Client: The target is the ethanolamine utilization protein EutA from Eubacteriales, or possibly one domain of it. Its site consists of an extended strand, a neighboring helix and nearby loops.

Target sequence: MEYLLSAGIDIGTTTTHLVISRIGIAVERGWGTVPKAEIKEKTILYQSPIYFTPLADGQIDLPQVQTIIHLELEKAGTTPDRI

Starting minibinder: DDDDDEARFVAFVLRNKRGGEVTVYILFFPRGASLEDILRAALKRLESNPDADSISIFFLARR

The two are predicted to dock like this:
Amino acid sequence: MEYLLSAGIDIGTTTTHLVISRIGIAVERGWGTVPKAEIKEKTILYQSPIYFTPLADGQIDLPQVQTIIHLELEKAGTTPDRI
Amino acid sequence: DDDDDEARFVAFVLRNKRGGEVTVYILFFPRGASLEDILRAALKRLESNPDADSISIFFLARR
């Protein structure tokens, strides 16, 4: 079983949030077949609050979205370069 | 360029209003790419797809 840290950032026209998960992956190899990777575990380590997506002039405000993500990554105990 | 350990692979998953998957991009970002660069690339794709309502960005962290 191998484990990966997965950060998921969901940005919609209405809401934005972030989830940090640990994904457990098993690779199965059969005789004469292509190896298969299956997700065996998904453990949520951190869930941000759900934010209204910041808008400027009816468009998603990237600087403010970035601010939210940096804040929530800090609260999750990680940084953008570690995910 | 042989420094692949510092590169970032991300998936962008575009979804419709019902949360259904519309399309998926698997992207490689070189060393030095910032979170801002990745977010900008994601939002550009969201803006150019009229069927999409949201985008999910998935990062693979190095151990």

Consultant: All structures and binding effects here are computed predictions, not measurements. The binder's third strand pairs with the target backbone from L5 to T13, while its helix lies against target residues including L62, Q66 and I69. Each round is compared with the reference, the best design so far.

Client: The first round swaps in L43V and I55V. Binder helix residue L43 touches target I11, I60 and L62, and strand residue I55 pairs backbones with I11. What happens?

Consultant: The pair is predicted to be neutral, so the reference stays. V43 reaches I11 and I60 but not L62, and V55 keeps the pairing. Smaller aliphatic side chains seem tolerable at both positions.

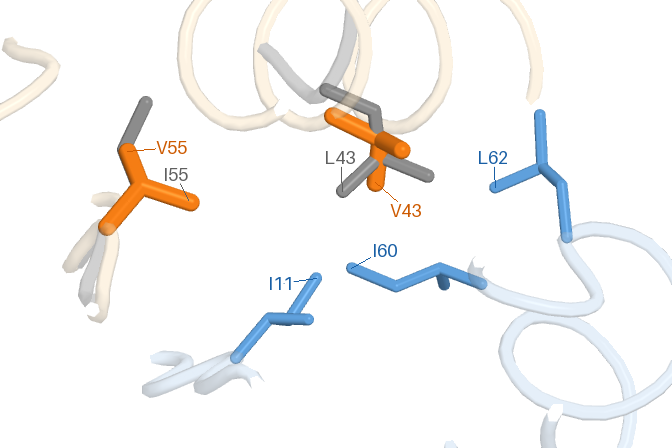
L43V and I55V near target I11, I60 and L62, with old side chains gray, new ones orange and target residues blue. Dashes in these pictures mark polar contacts in a single prediction; the description keeps to bonds found in a majority of the models.

Client: What about A42G with S56T? Helix residue A42 has no persistent target contact, while strand residue S56 hydrogen-bonds to target D10.

Consultant: The design ranks about the same. G42 makes no lasting contact either, and T56 only grazes target I9 and D10, suggesting that the hydrogen bond is dispensable.

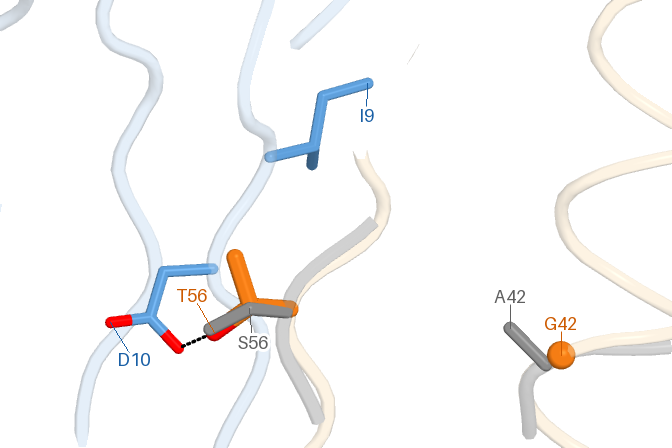
S56T and A42G, with target I9 and D10.

Client: And L35F? This helix leucine rests against target I69, H70 and P80.

Consultant: Predicted affinity is essentially unchanged. The ring keeps those contacts and adds target I9, so there appears to be room for it, without clear benefit.

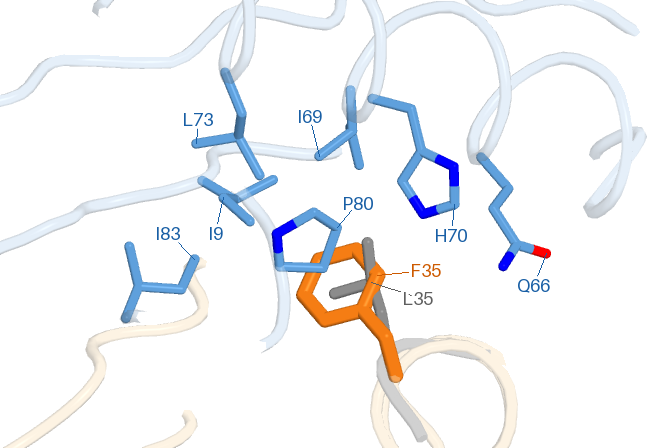
L35F among target I9, I69, H70 and P80.

Client: Next come I55V and A61T. I55 pairs with target I11; strand residue A61 pairs with target L5 and touches L5 and I83.

Consultant: These swaps are predicted to be neutral. Both pairings persist, and T61 trades alanine's packing for a hydrogen bond to the I83 backbone, perhaps an even exchange.

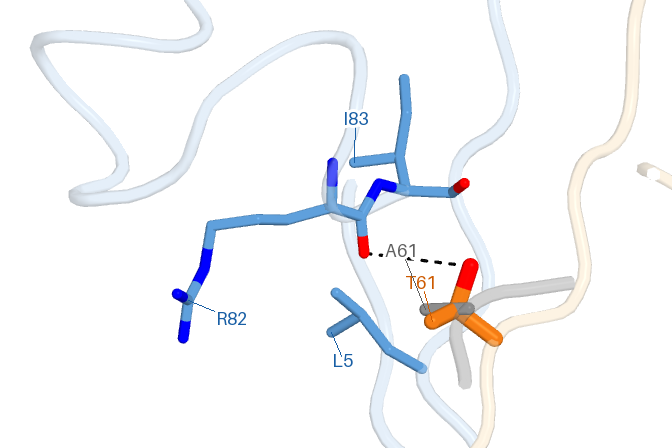
A61T beside target L5, R82 and I83.

Client: How does E36D fare? E36, on the binder helix, leans on target Q66.

Consultant: It ranks level with the reference. D36 hydrogen-bonds to target Q66 and H70, but binder L35, L39 and L43 lose some hydrophobic contacts as others form with target I9. The changes may cancel.

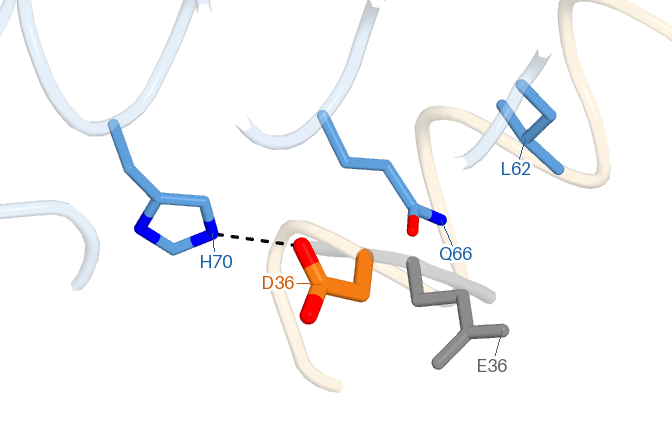
E36D with target L62, Q66 and H70.

Client: What about I55V alone, where the backbone pairs with target I11?

Consultant: It is expected to bind about equally well. The pairing survives, plausibly because valine, like isoleucine, is beta-branched and suits a strand.

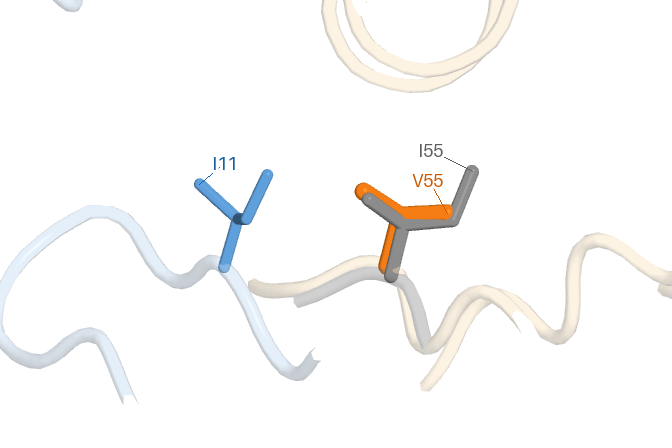
I55V next to target I11.

Client: Then L43Y, replacing the leucine against target I11, I60 and L62?

Consultant: Predicted affinity is lower. Y43 loses I11, and binder L39 loses L62. The large ring with its polar hydroxyl may fit this hydrophobic patch poorly.

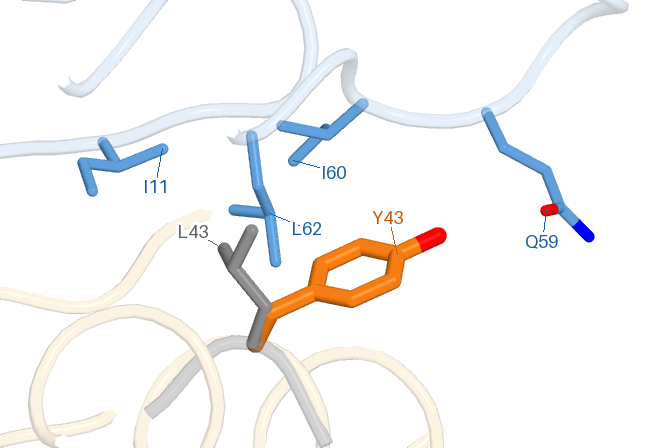
L43Y with target I11, Q59, I60 and L62.

Client: And F58N? This strand phenylalanine lies over target G8.

Consultant: The ranking hardly moves. N58 only brushes target A7 and G8, and binder S56 loses its bond to D10, while binder L60 gains contact with target S6. The ring appears unnecessary.

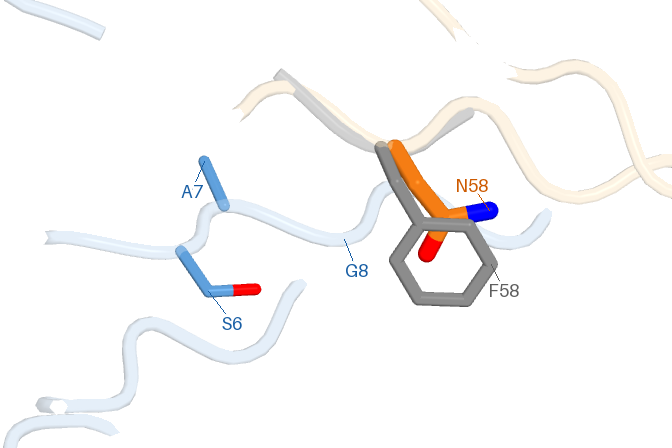
F58N near target S6, A7 and G8.

Client: This round combines S56E and I57K. S56 hydrogen-bonds to target D10, and I57 pairs backbones with target I9.

Consultant: The variant is expected to be a far weaker binder. It cannot be placed reliably, so its contacts are unknown. Glutamate might repel D10, or lysine might bring charge into a hydrophobic region, but neither swap is isolated.

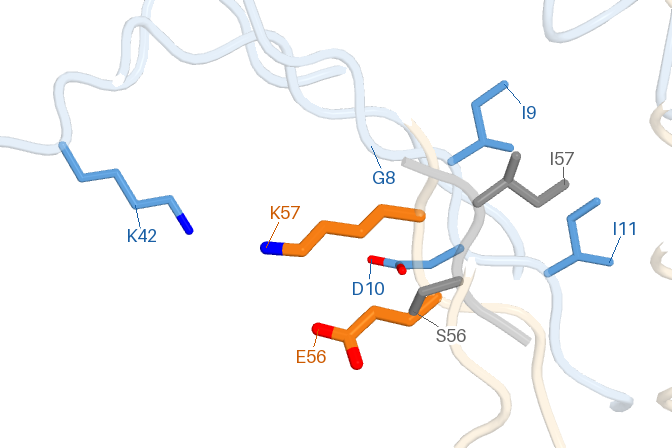
I57K and S56E laid onto the earlier design's pose, near target G8, I9, D10, I11 and K42.

Client: What does L43F do at the leucine touching target I11, I60 and L62?

Consultant: It is predicted to be deleterious. F43 keeps those contacts and adds target V65, so the contacts alone don't explain it. As with tyrosine, a rigid ring may be awkward here.

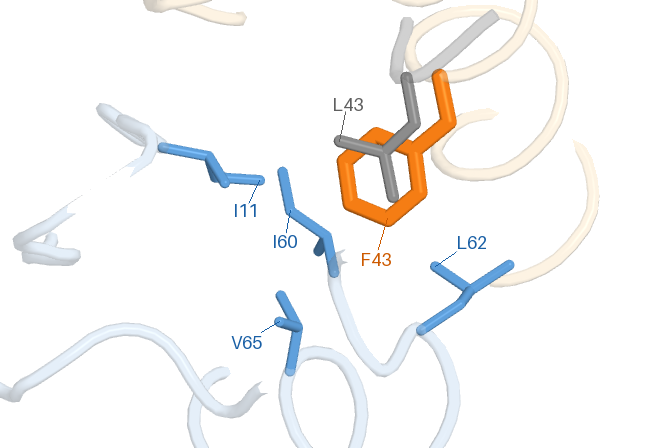
L43F among target I11, I60, L62 and V65.

Client: And I55Y, at the strand position paired with target I11?

Consultant: That design ranks far lower, and no trustworthy bound arrangement emerges. Since valine is tolerated, the position probably needs a compact side chain.

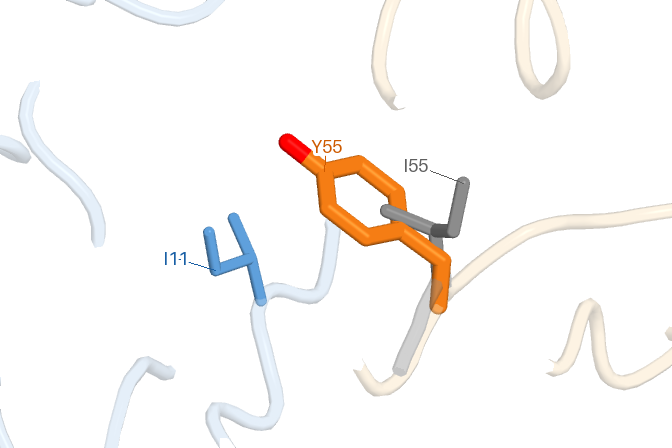
I55Y beside target I11.

Client: What about L43P, again replacing the contact with target I11, I60 and L62?

Consultant: The variant is predicted to bind more weakly. P43 loses I11, and binder L35 and L39 lose target I69 and L62, respectively. Proline lacks the backbone hydrogen that a helix uses, so it may distort this one.

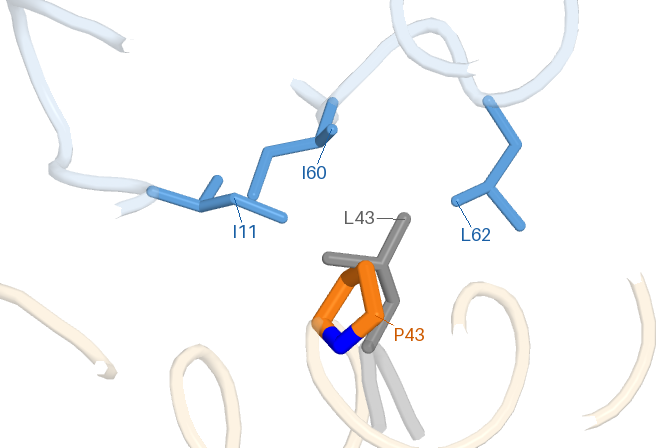
L43P with target I11, I60 and L62.

Client: Next are L35Q and S56W. L35 contacts target I69, H70 and P80, and S56 bonds to target D10.

Consultant: Together they lower predicted affinity. Q35 exchanges its packing for a hydrogen bond to H70, while W56 still bonds to D10 and also touches target G8 and H17. Lost hydrophobic contact at binder position 35 is a plausible cause, but so is tryptophan's bulk.

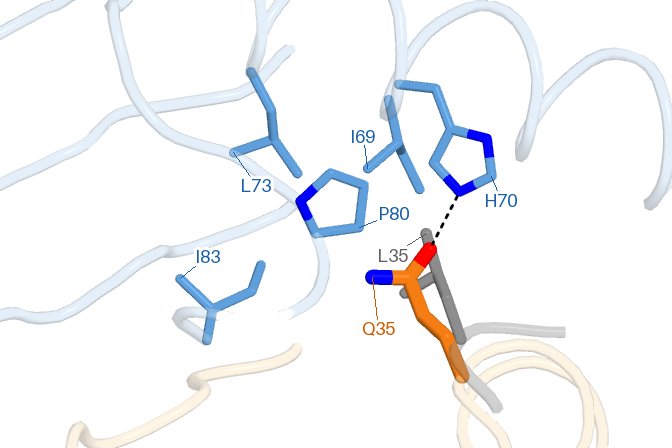
L35Q near target I69, H70, L73, P80 and I83.

Client: How about A61R? The alanine pairs with target L5 and touches L5 and I83.

Consultant: This design is predicted to bind more tightly and becomes the reference. R61 keeps the pairing, lies along target R82 and I83, and hydrogen-bonds to the backbone of target D81. Arginine's length probably lets it reach a backbone oxygen that threonine cannot.

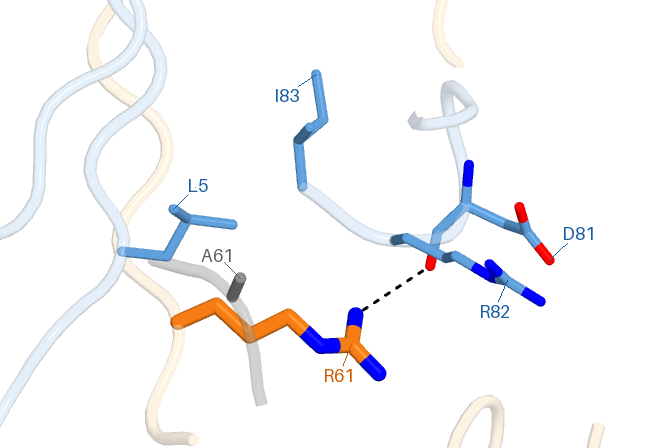
A61R with target L5, D81, R82 and I83.

Client: On top of A61R come L35F and R63Q. L35 meets target I69, H70 and P80; R63, at the binder's tail, touches target Y3.

Consultant: The combination ranks higher, and both swaps are carried forward. F35 adds target I9, while Q63 pairs backbones with Y3 and contacts target L5, extending the strand pairing. Binder R61 also gains a bond to the target R82 backbone. L35F alone is neutral on the starting design, which hints at R63Q or a joint effect, but no round isolates R63Q.

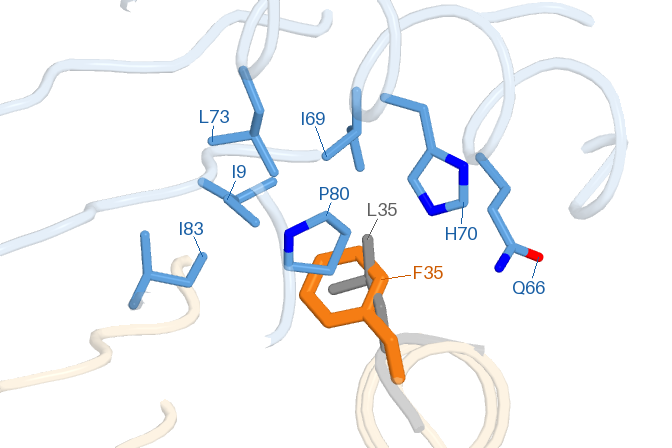
L35F surrounded by target I9, I69, H70 and P80.

Client: What does L43V do on this reference, where the leucine still touches target I11, I60 and L62?

Consultant: It is predicted to be neutral, so leucine stays. V43 gives up L62, and binder L39 loses contacts too, but binder L46 and E47 now reach the target, which may compensate.

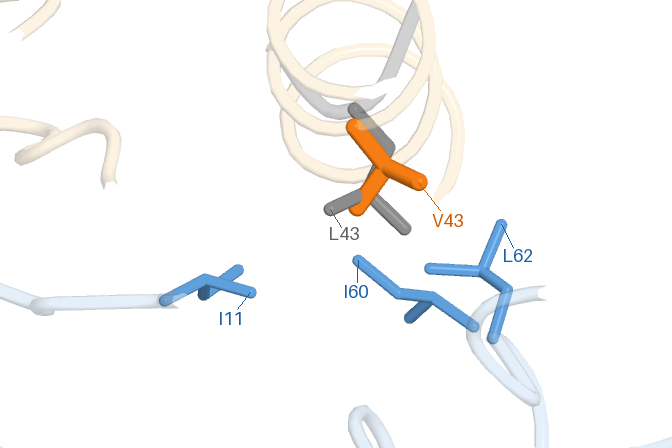
L43V near target I11, I60 and L62.

Client: And S54L? This strand serine only skims target I11 and G12.

Consultant: The result is expected to be a weaker binder. L54 settles against target D10, I11 and G12, while binder L39 loses target I69. A greasy side chain beside charged D10 may be unfavorable despite the added contact.

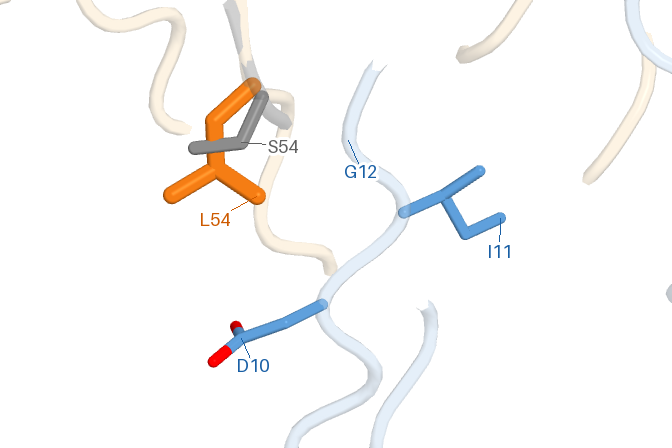
S54L beside target D10, I11 and G12.

Client: Which design is best overall?

Consultant: The one carrying L35F, A61R and R63Q. It ranks far higher than the start, and its interface is predicted with confidence.

Final sequence: DDDDDEARFVAFVLRNKRGGEVTVYILFFPRGASFEDILRAALKRLESNPDADSISIFFLRRQ

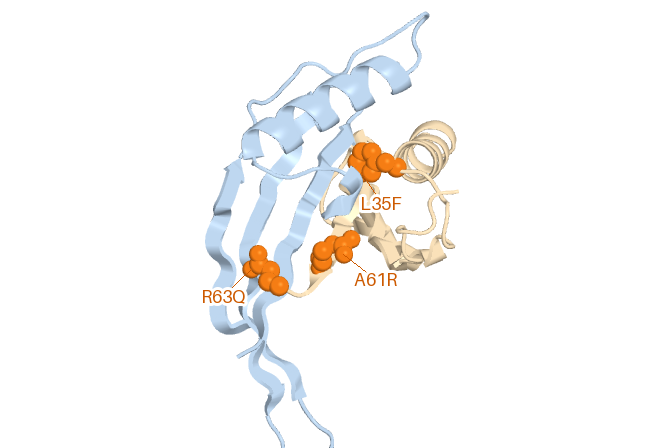
The final complex, with the target pale blue, the binder pale orange and the side chains changed by L35F, A61R and R63Q as orange spheres.

Client: So what does this target want from a binder?

Consultant: The predictions favor a long paired strand, with binder positions 53, 55, 57, 59, 61 and 63 bonded to the target backbone from T13 to Y3. Along it, they favor isoleucine or valine at 55, arginine at 61 to reach the backbone around target D81, and glutamine at 63, at least alongside F35. Hydrophobic I57 and F59 remain in the best design, though F59 is never varied.

On the binder helix, the predictions favor a hydrophobic face: leucine or phenylalanine at 35 and leucine or valine at 43, flanking the unvaried L39. Positions 36 and 58 tolerate the swaps tried. The predictions argue against aromatics or proline at 43, tyrosine at 55 and leucine at 54, as well as the combinations S56E with I57K and L35Q with S56W.